The binder covers a mostly helical surface of its target, a reverse transcriptase zinc-binding domain-containing protein from Brachypodium distachyon. Leucines and tryptophans lie there among positively charged side chains. The binder is a 115-residue nanobody with three binding loops, CDR1 to CDR3.

Target sequence: MAWLHDEGLSEDATCPLCNQELETIDHLLQCPFSRSLWFDALSIFGWGFWTPSPLATLKCWWTDFLSIRGPARKKASSVVLLILREIWLERNCLIFRNIDRPRHIILDGIRLEVARWKEVGLLRD

Starting nanobody: QVQLQESGGGLVQPGGSLRLSCAASGSTDGILLMGWYRQPPGKQREWVATIYIDGVLDYADSVKGRFAISRDNAKNTVYLQMNDLKPEDTAVYYCNALDLYSESWGQGTQVTVSS

Modelled complex:
């Protein structure tokens, strides 16, 4: 469904994360802000190669992610969802509260949550 | 492809409680998150809470400790339990979902907190 932005919230529909291009759902993967965060966070696990391309769609990228089999699937699912949550939270903070967080603060939050997962045995190699 | 229907709004006195419901129908298999937003009279829409496909919850600072988001997967329904309601909680409350193709919104339900 094509609809316009809310009154006063998204005047030009520009992506709030990068301030450069139209916001689409795929821009959660594609925008320079998001891609930098994906790279930094995935690189904690040596998965920098999994960083979404500038042309990635949410459907295709998520579908490729779900094709992972065996023990790595649960770990990858948890990590990917954590990163998506942090991007979505930052998007909501920018649009609805007019508050931004520096990227390093977001990444530090991800590192802390991963460390907490390791402490409680949720991550195993 | 996802349709959202809110219910449960109404008039309540300060300090009271309400539970909002958002029923999802259509192609619900691809939903990654659902959330609640609100638009106070004469103000812009603001985010309230989000529940993610893996059950993690996020809240806006203004509602932490008073509101609780939850989901019943069997009914494809998300709830917002609102406790200790204040006049500033008066707004139209909207349900939202993000799936693999689009962001979907419900029609809204009015919550009025007045003595």
């Amino acid at each position: 469904m094509a609809w316009l932005h809310d009154e006063g919230l998204s005047e030009d529909a520009t992506c709030p994360l990068c301030n450069q291009e139209l916001e689409t759902i795929d821009h959660l993967l594609q925008c320079p802000f998001s891609r930098s965060l994906w790279f930094d966070a995935l690189s904690i696990f040596g998965w920098g190669f999994w960083t979404p391309s500038p042309l990635a769609t949410l459907k295709c990228w998520w579908t490729d992610f779900l094709s992972i089999r065996g023990p790595a699937r649960k770990k990858a699912s948890s990590v990917v969802l954590l990163i998506l949550r942090e991007i979505w939270l930052e998007r909501n903070c920018l649009i609805f509260r007019n508050i931004d967080r520096p990227r390093h603060i977001i990444l530090d939050g991800i590192r802390l949550e991963v460390a907490r997962w390791k402490e409680v045995g949720l991550l195993r190699d | 492809q996802v349709q959202l229907q809110e219910s449960g709004g109404g008039l309540v006195q300060p300090g009271g409680s309400l539970r909002l419901s958002c029923a999802a129908s259509g192609s619900t298999d691809g939903i990654l998150l659902m959330g609640w937003y609100r638009q106070p009279p004469g103000k812009q829409r603001e985010w309230v809470a989000t529940i993610y496909i893996d059950g993690v919850l996020d809240y806006a600072d203004s509602v932490k400790g008073r509101f609780a988001i939850s989901r019943d997967n069997a009914k494809n329904t998300v709830y917002l339990q609102m406790n200790d309601l204040k006049p500033e909680d008066t707004a139209v409350y909207y349900c939202n979902a993000l799936d693999l193709y689009s962001e979907s919104w419900g029609q809204g339900t009015q919550v009025t907190v007045s003595s």

All structures and outcomes are computed by modelling and comparing complexes, and none is measured. Numbering runs sequentially along each chain and follows no antibody scheme. Every change is made in the binder, on the best design so far, called the parent.

## Design 1: T50G/D54M

For binding to the target, T50G/D54M is predicted to be strongly detrimental. In the parent's CDR2, Thr50 has no steady contact, while Asp54 lies against target Leu81 and forms a salt bridge with Arg85. The variant cannot be placed reliably. Methionine cannot supply that charge pair and glycine may loosen the backbone, so either could be responsible.

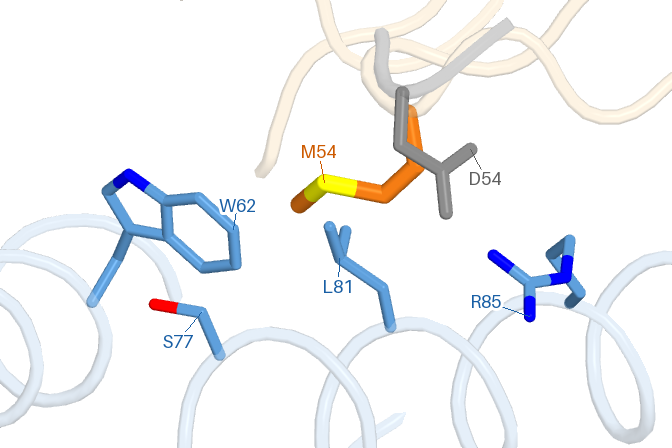
D54M laid onto the parent's pose near target Trp62, Leu81 and Arg85, with the old side chain gray, the new one orange and target residues blue. The close-ups each come from a single predicted structure, whose polar contacts are dashed; the text follows the consensus of the predictions, so the two can differ.

## Design 2: D29S/Y52F

D29S/Y52F likely means much worse binding. Asp29 in CDR1 makes no lasting contact, and Tyr52 in CDR2 rests on target Arg85. Phenylalanine keeps the ring and drops only the hydroxyl, yet no dependable complex emerges. The contacts do not explain so large an effect.

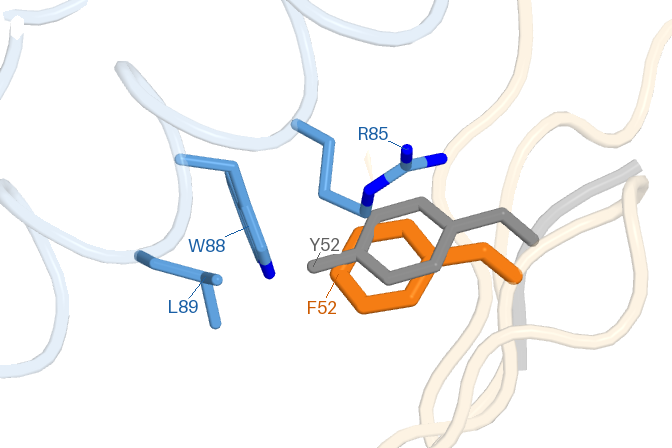
Y52F near target Arg85, Trp88 and Leu89.

## Design 3: L32A/V56D/E103G

L32A/V56D/E103G sharply reduces predicted affinity. In the parent, CDR1 Leu32 meets target Leu58 and Trp62, CDR2 Val56 meets Arg85, and CDR3 Glu103 lies on Trp88 while pairing with Arg91. The variant's position is uncertain. Alanine and glycine remove hydrophobic bulk and a charge partner, a plausible cost that an aspartate near Arg85 apparently does not offset.

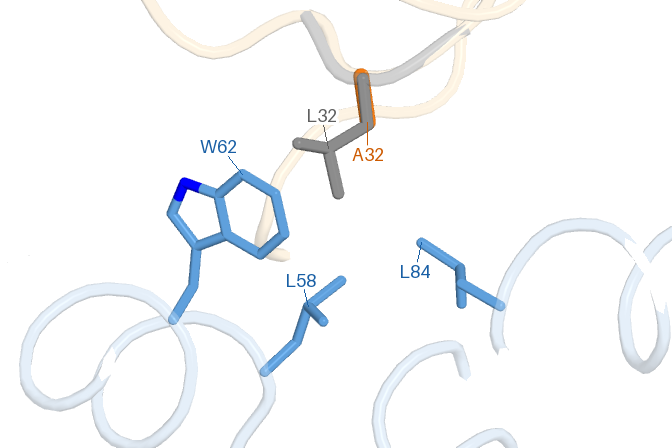
L32A laid onto the parent's pose beside target Leu58, Trp62 and Leu84.

## Design 4: D58Y/N96Y/L100A

With D58Y/N96Y/L100A, the binder is likely far looser than the parent. CDR2 Asp58 and CDR3 Asn96 only graze target Leu89 and Trp88, respectively, whereas CDR3 Leu100 sits against target Leu58, Lys59 and Trp62. No clear binding mode results. Alanine may be too small for that patch, or the tyrosines too bulky for their sites.

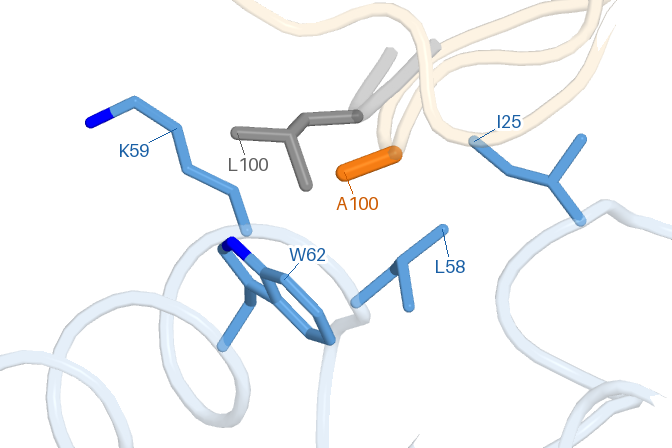
L100A laid onto the parent's pose beside target Leu58, Lys59 and Trp62.

## Design 5: I53R/E103K

The binder with I53R/E103K is predicted to underperform the parent badly. CDR2 Ile53 normally covers target Leu81, and Glu103 pairs with target Arg91. The model finds no convincing placement. Both changes add positive charge against an arginine-bearing helix, and lysine would turn the attraction to Arg91 into repulsion.

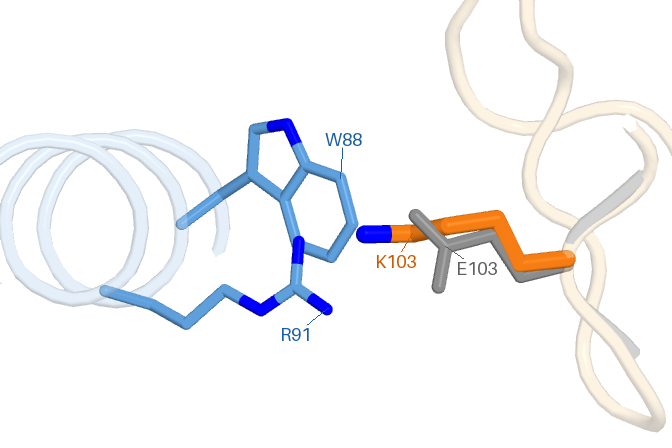
E103K laid onto the parent's pose near target Trp88 and Arg91.

## Design 6: L32F/L33V

L32F/L33V is expected to be very harmful to binding. These CDR1 leucines face the target's tryptophans, with Leu32 on Trp62 and Leu58, and Leu33 on Trp88. Both replacements are hydrophobic, but the complex is left unresolved. Shape probably matters here, since phenylalanine is larger than leucine and valine has less reach.

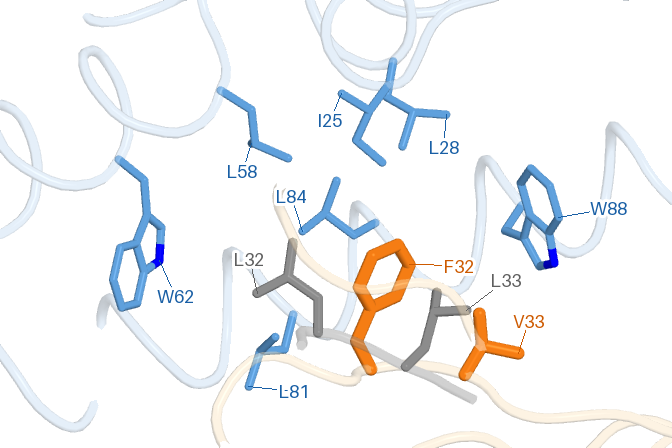
L32F/L33V among target Leu58, Trp62, Leu84 and Trp88.

## Design 7: D99E/Y101W

The forecast for D99E/Y101W is much weaker binding. In CDR3, Asp99 brushes target Ile25 and Leu58, and Tyr101 leans on target Lys59. The variant has no trustworthy pose. Both changes enlarge the side chain while keeping its character, so crowding is possible, though the contacts do not establish it.

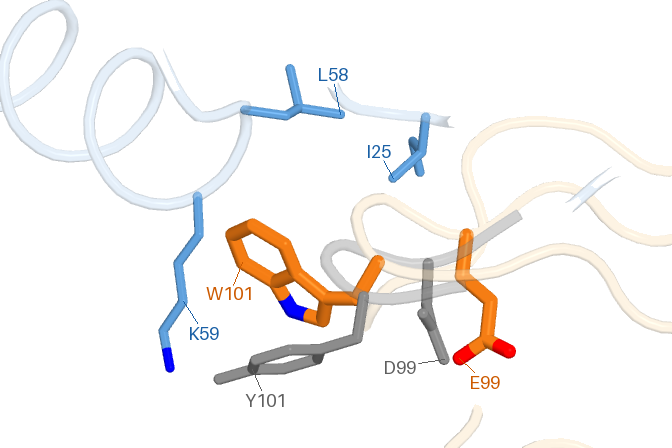
D99E/Y101W near target Ile25, Leu58 and Lys59.

## Design 8: V56H/S102G

V56H/S102G enhances predicted affinity. His56 lies against target Arg85 as Val56 does. Gly102 in CDR3 keeps the serine's faint contact with target Ile25 and also grazes Met1. Such small differences do not explain the gain, although glycine may let the loop settle more easily. Both changes enter the parent.

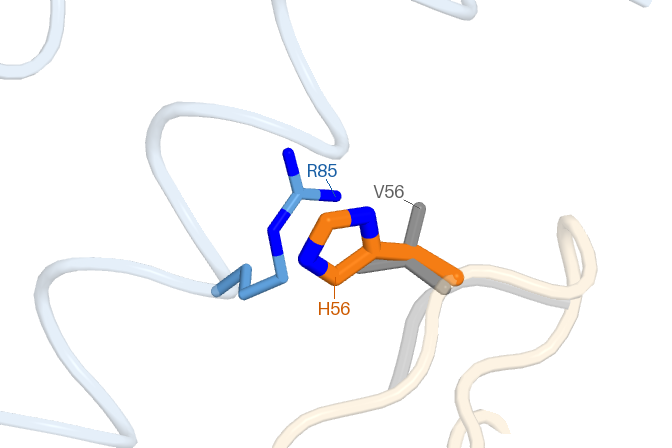
V56H beside target Arg85.

## Design 9: T50H/L100V/Y101D

T50H/L100V/Y101D likely gives a tighter binder than the parent. Thr50 only skims target Trp88, whereas His50 presses against Arg85 and hydrogen-bonds to it. Val100 keeps the leucine's contacts with target Leu58, Lys59 and Trp62. Asp101 replaces the tyrosine's packing and hydrogen bond at Lys59 with a salt bridge.

The binder also shifts. Its Leu32 reaches target Leu84, its Leu33 reaches Arg85, and framework Gln44 hydrogen-bonds to the backbone of Phe96. In exchange, binder Tyr37 leaves Phe96, and both Asp54's salt bridge and His56's contact with Arg85 disappear. The new polar pairings and deeper CDR1 packing plausibly outweigh these losses. All three changes are carried forward, with their separate contributions unknown.

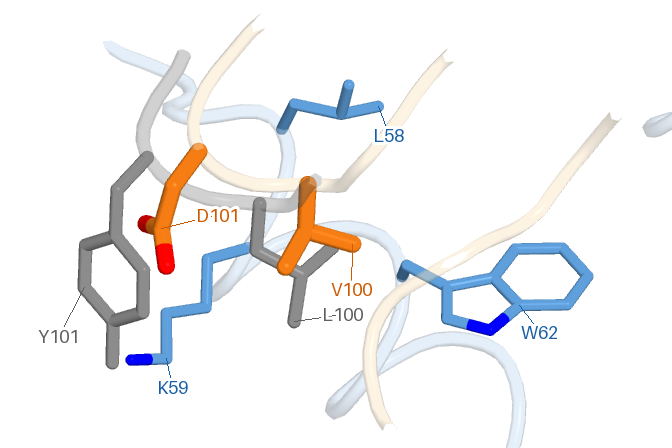
L100V/Y101D against target Leu58, Lys59 and Trp62.

## Design 10: N96I/L98Q

The binder with N96I/L98Q falls far short of the parent in predicted binding. Asn96 now touches and hydrogen-bonds to target Trp88, while CDR3 Leu98 sits among target Ile25, Leu28, Leu84 and Trp88. No credible complex is obtained. Isoleucine's side chain cannot hydrogen-bond and glutamine brings an amide into a hydrophobic pocket, so both appear mismatched.

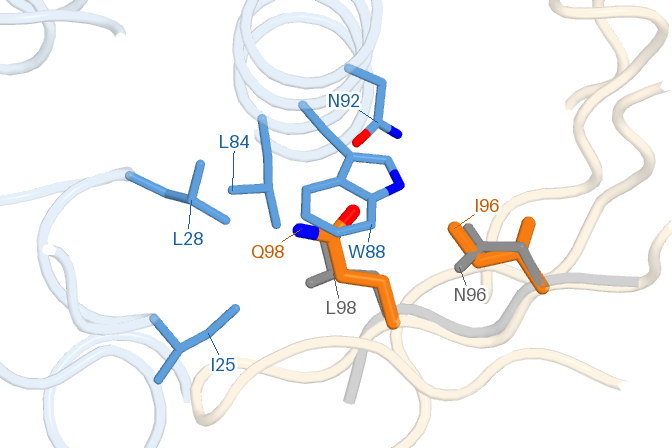
N96I/L98Q laid onto the parent's pose near target Ile25, Leu28, Leu84 and Trp88.

## Design 11: L98N/E103Y

For modelled binding, L98N/E103Y is severely detrimental. The parent's Leu98 and Glu103 both contact target Trp88, and the variant's placement is indeterminate. Asparagine is about leucine's size but costly to bury without hydrogen-bond partners, and tyrosine lacks the charge to pair with target Arg91. Either could account for the decline.

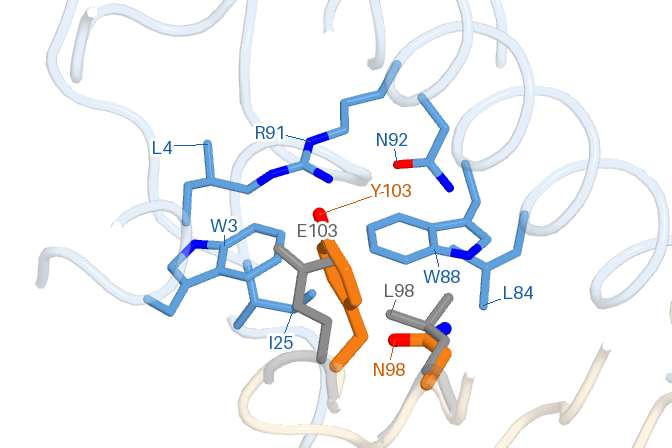
L98N/E103Y laid onto the parent's pose near target Ile25, Leu84, Trp88 and Arg91.

## Design 12: L32F/Y52N/D99N

L32F/Y52N/D99N points to far poorer predicted binding. In the parent, Leu32 contacts target Leu58, Trp62 and Leu84, Tyr52 spans target Leu81, Leu82, Arg85 and Trp117, and Asp99 remains marginal. The variant adopts no definite pose. Asparagine at 52 offers little to that largely nonpolar surface. Phenylalanine at 32 accompanies a second large drop, though again with other changes.

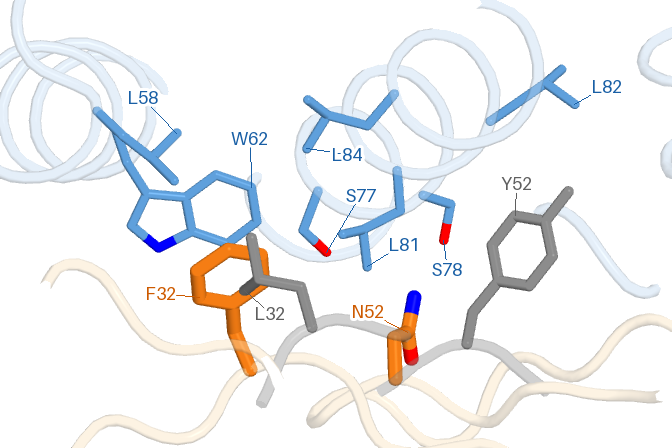
L32F/Y52N near target Leu58, Trp62, Leu81, Leu82 and Leu84.

## Design 13: H56M/V100L

H56M/V100L greatly lowers computed affinity. In this parent, His56 lies against target Trp117 and Leu122 and hydrogen-bonds to the Leu122 backbone. Met56 rests on Arg85 instead. Leu100 touches the same target residues as valine, but binder Leu32 loses target Leu58 and Leu84, and Leu33 loses Arg85. The lost histidine contacts may be the cause, or the longer leucine may hold CDR1 away from the surface.

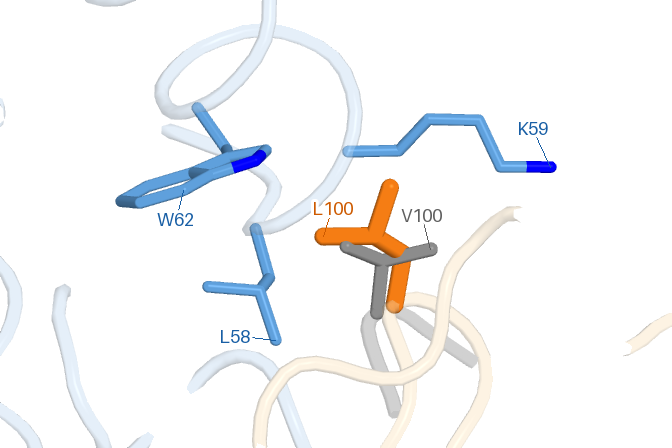
V100L against target Leu58, Lys59 and Trp62.

## Design 14: L98I/V100P/G102Y

With L98I/V100P/G102Y, binding is likely much looser than in the parent. Leu98 and Val100 supply CDR3's main hydrophobic contacts, around target Trp88 and Trp62 respectively, while Gly102 just reaches Ile25. The model cannot settle on a complex. Earlier branching at 98, a rigid proline and a ring in place of glycine could each distort the loop.

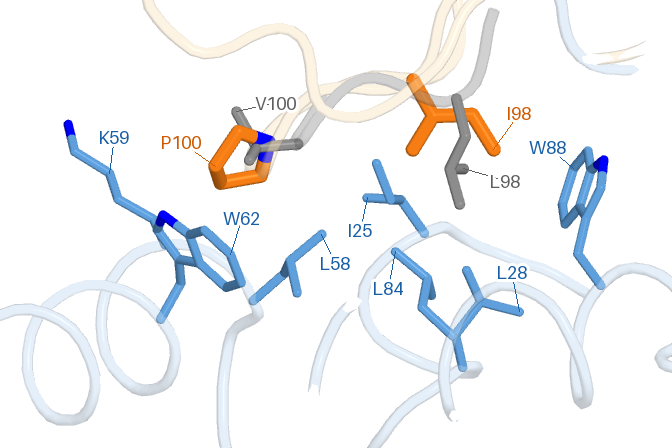
L98I/V100P near target Ile25, Leu58, Trp62, Leu84 and Trp88.

## Design 15: D58Q/E103L

The binder with D58Q/E103L is expected to trail the parent by a wide margin. Asp58 forms a salt bridge with target Arg85, though it also lies near the like-charged Glu113. Gln58 only brushes Arg85 and Leu89. Leu103 contacts target Trp3 and Trp88 but gives up the Arg91 salt bridge.

The pose moves. Binder Tyr37 regains target Phe96, His50 hydrogen-bonds to Trp88 and His56 returns to Arg85, while Leu33 leaves Arg85 and Gln44 leaves Phe96. The added contacts apparently cannot make up for weaker pairing with both arginines.

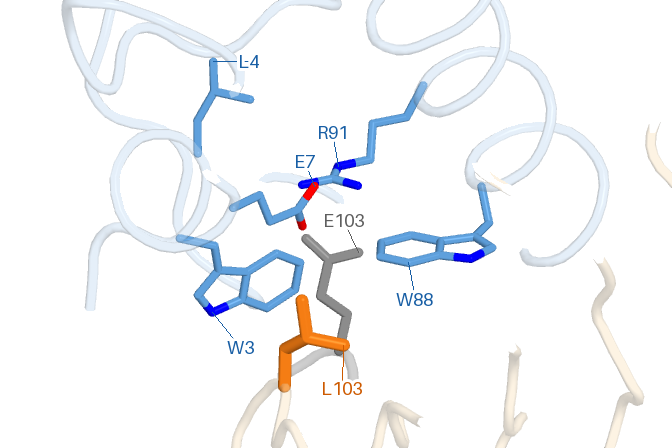
E103L near target Trp3, Trp88 and Arg91.

## Design 16: Y52L/D58S

Y52L/D58S is predicted to be beneficial for binding. Leu52 retains the tyrosine's contacts with target Leu81 and Arg85 but not those with Leu82 and Trp117. Ser58 trades the Arg85 salt bridge for a hydrogen bond, and binder His50 gains contact with target Leu89. Serine may help by removing the repulsion from target Glu113 while still engaging Arg85, which glutamine hardly does. Leucine may also fit more compactly. The pair joins the parent.

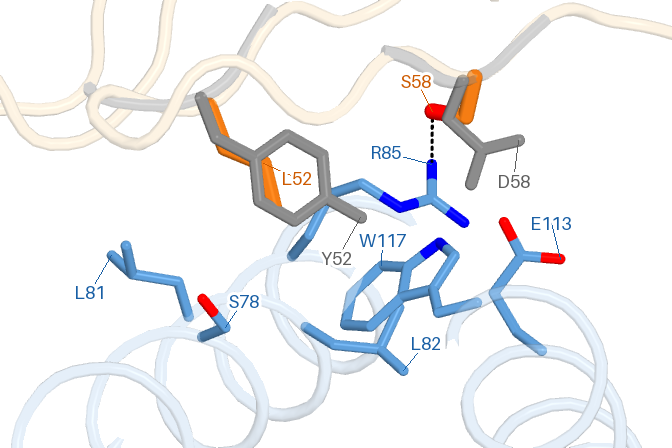
Y52L/D58S near target Leu81, Leu82, Arg85, Glu113 and Trp117.

## Design 17: L52V/D54T

The outlook for L52V/D54T is substantially worse predicted binding. Leu52 contacts target Leu81 and Arg85, while Asp54 touches Leu81 and now hydrogen-bonds to target Ser78. The variant's orientation remains in doubt. Valine may not reach as far as leucine, and threonine may not reproduce the aspartate's hydrogen bond.

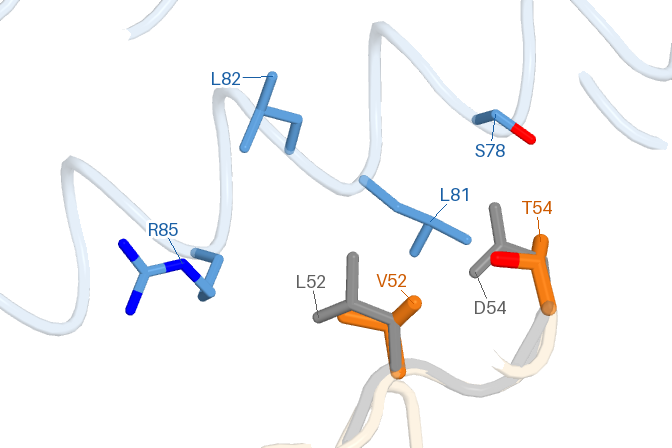
L52V/D54T laid onto the parent's pose near target Ser78, Leu81 and Arg85.

## Design 18: L33V/L98W/E103I

L33V/L98W/E103I markedly reduces expected affinity. All three parent residues contact target Trp88, with Leu33 also on Arg85 and Glu103 paired with Arg91. No reliable arrangement is found. Valine shortens one contact, tryptophan may overfill the pocket and isoleucine removes the charge, so there are several possible causes.

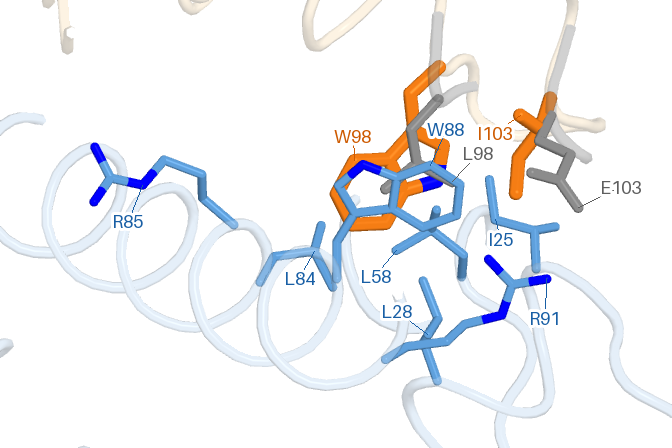
L98W/E103I near target Ile25, Leu84, Trp88 and Arg91.

## What the target favors

The best binder is design 16, which carries T50H/Y52L/V56H/D58S/L100V/Y101D/S102G. It is predicted to bind far better than the start, and its interface is modelled with confidence.

Final sequence: QVQLQESGGGLVQPGGSLRLSCAASGSTDGILLMGWYRQPPGKQREWVAHILIDGHLSYADSVKGRFAISRDNAKNTVYLQMNDLKPEDTAVYYCNALDVDGESWGQGTQVTVSS

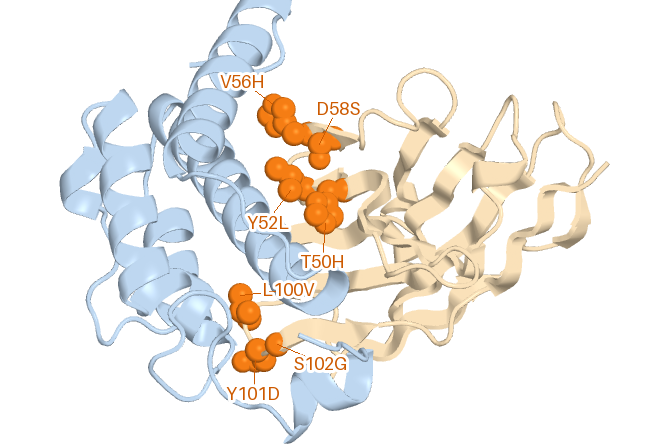
The whole final complex, with the target pale blue, the binder pale orange and side chains that differ from the start as orange spheres.

The predictions favor medium-sized aliphatic side chains on the target's hydrophobic patches. Binder Leu32 and Val100 cover the Leu58 and Trp62 area, Leu33 and Leu98 meet Trp88, and Leu52 and Ile53 cover Leu81. The binder's framework, never varied, adds Tyr37, Gln44, Arg45 and Trp105 around target Phe96, Trp47 on Leu89, and a salt bridge from Glu46 to Arg97.

Around these patches, the predictions favor well-placed polar partners. Binder His50 and Ser58 hydrogen-bond to target Arg85, Asp54 to Ser78, His56 to the Leu122 backbone and Asn96 to Trp88. Binder Glu103 pairs with Arg91, and every design replacing it fares far worse. The salt bridge from binder Asp101 to Lys59 is not among the final contacts, so its value is less certain.

Because changes always come in groups, single-position preferences remain inferences. On that basis, the predictions disfavor polar or reshaped residues at binder position 98, resizing the CDR1 leucines, alanine or proline at 100, added positive charge facing the arginines, and trading established hydrogen bonds or the Arg91 salt bridge for hydrophobic bulk.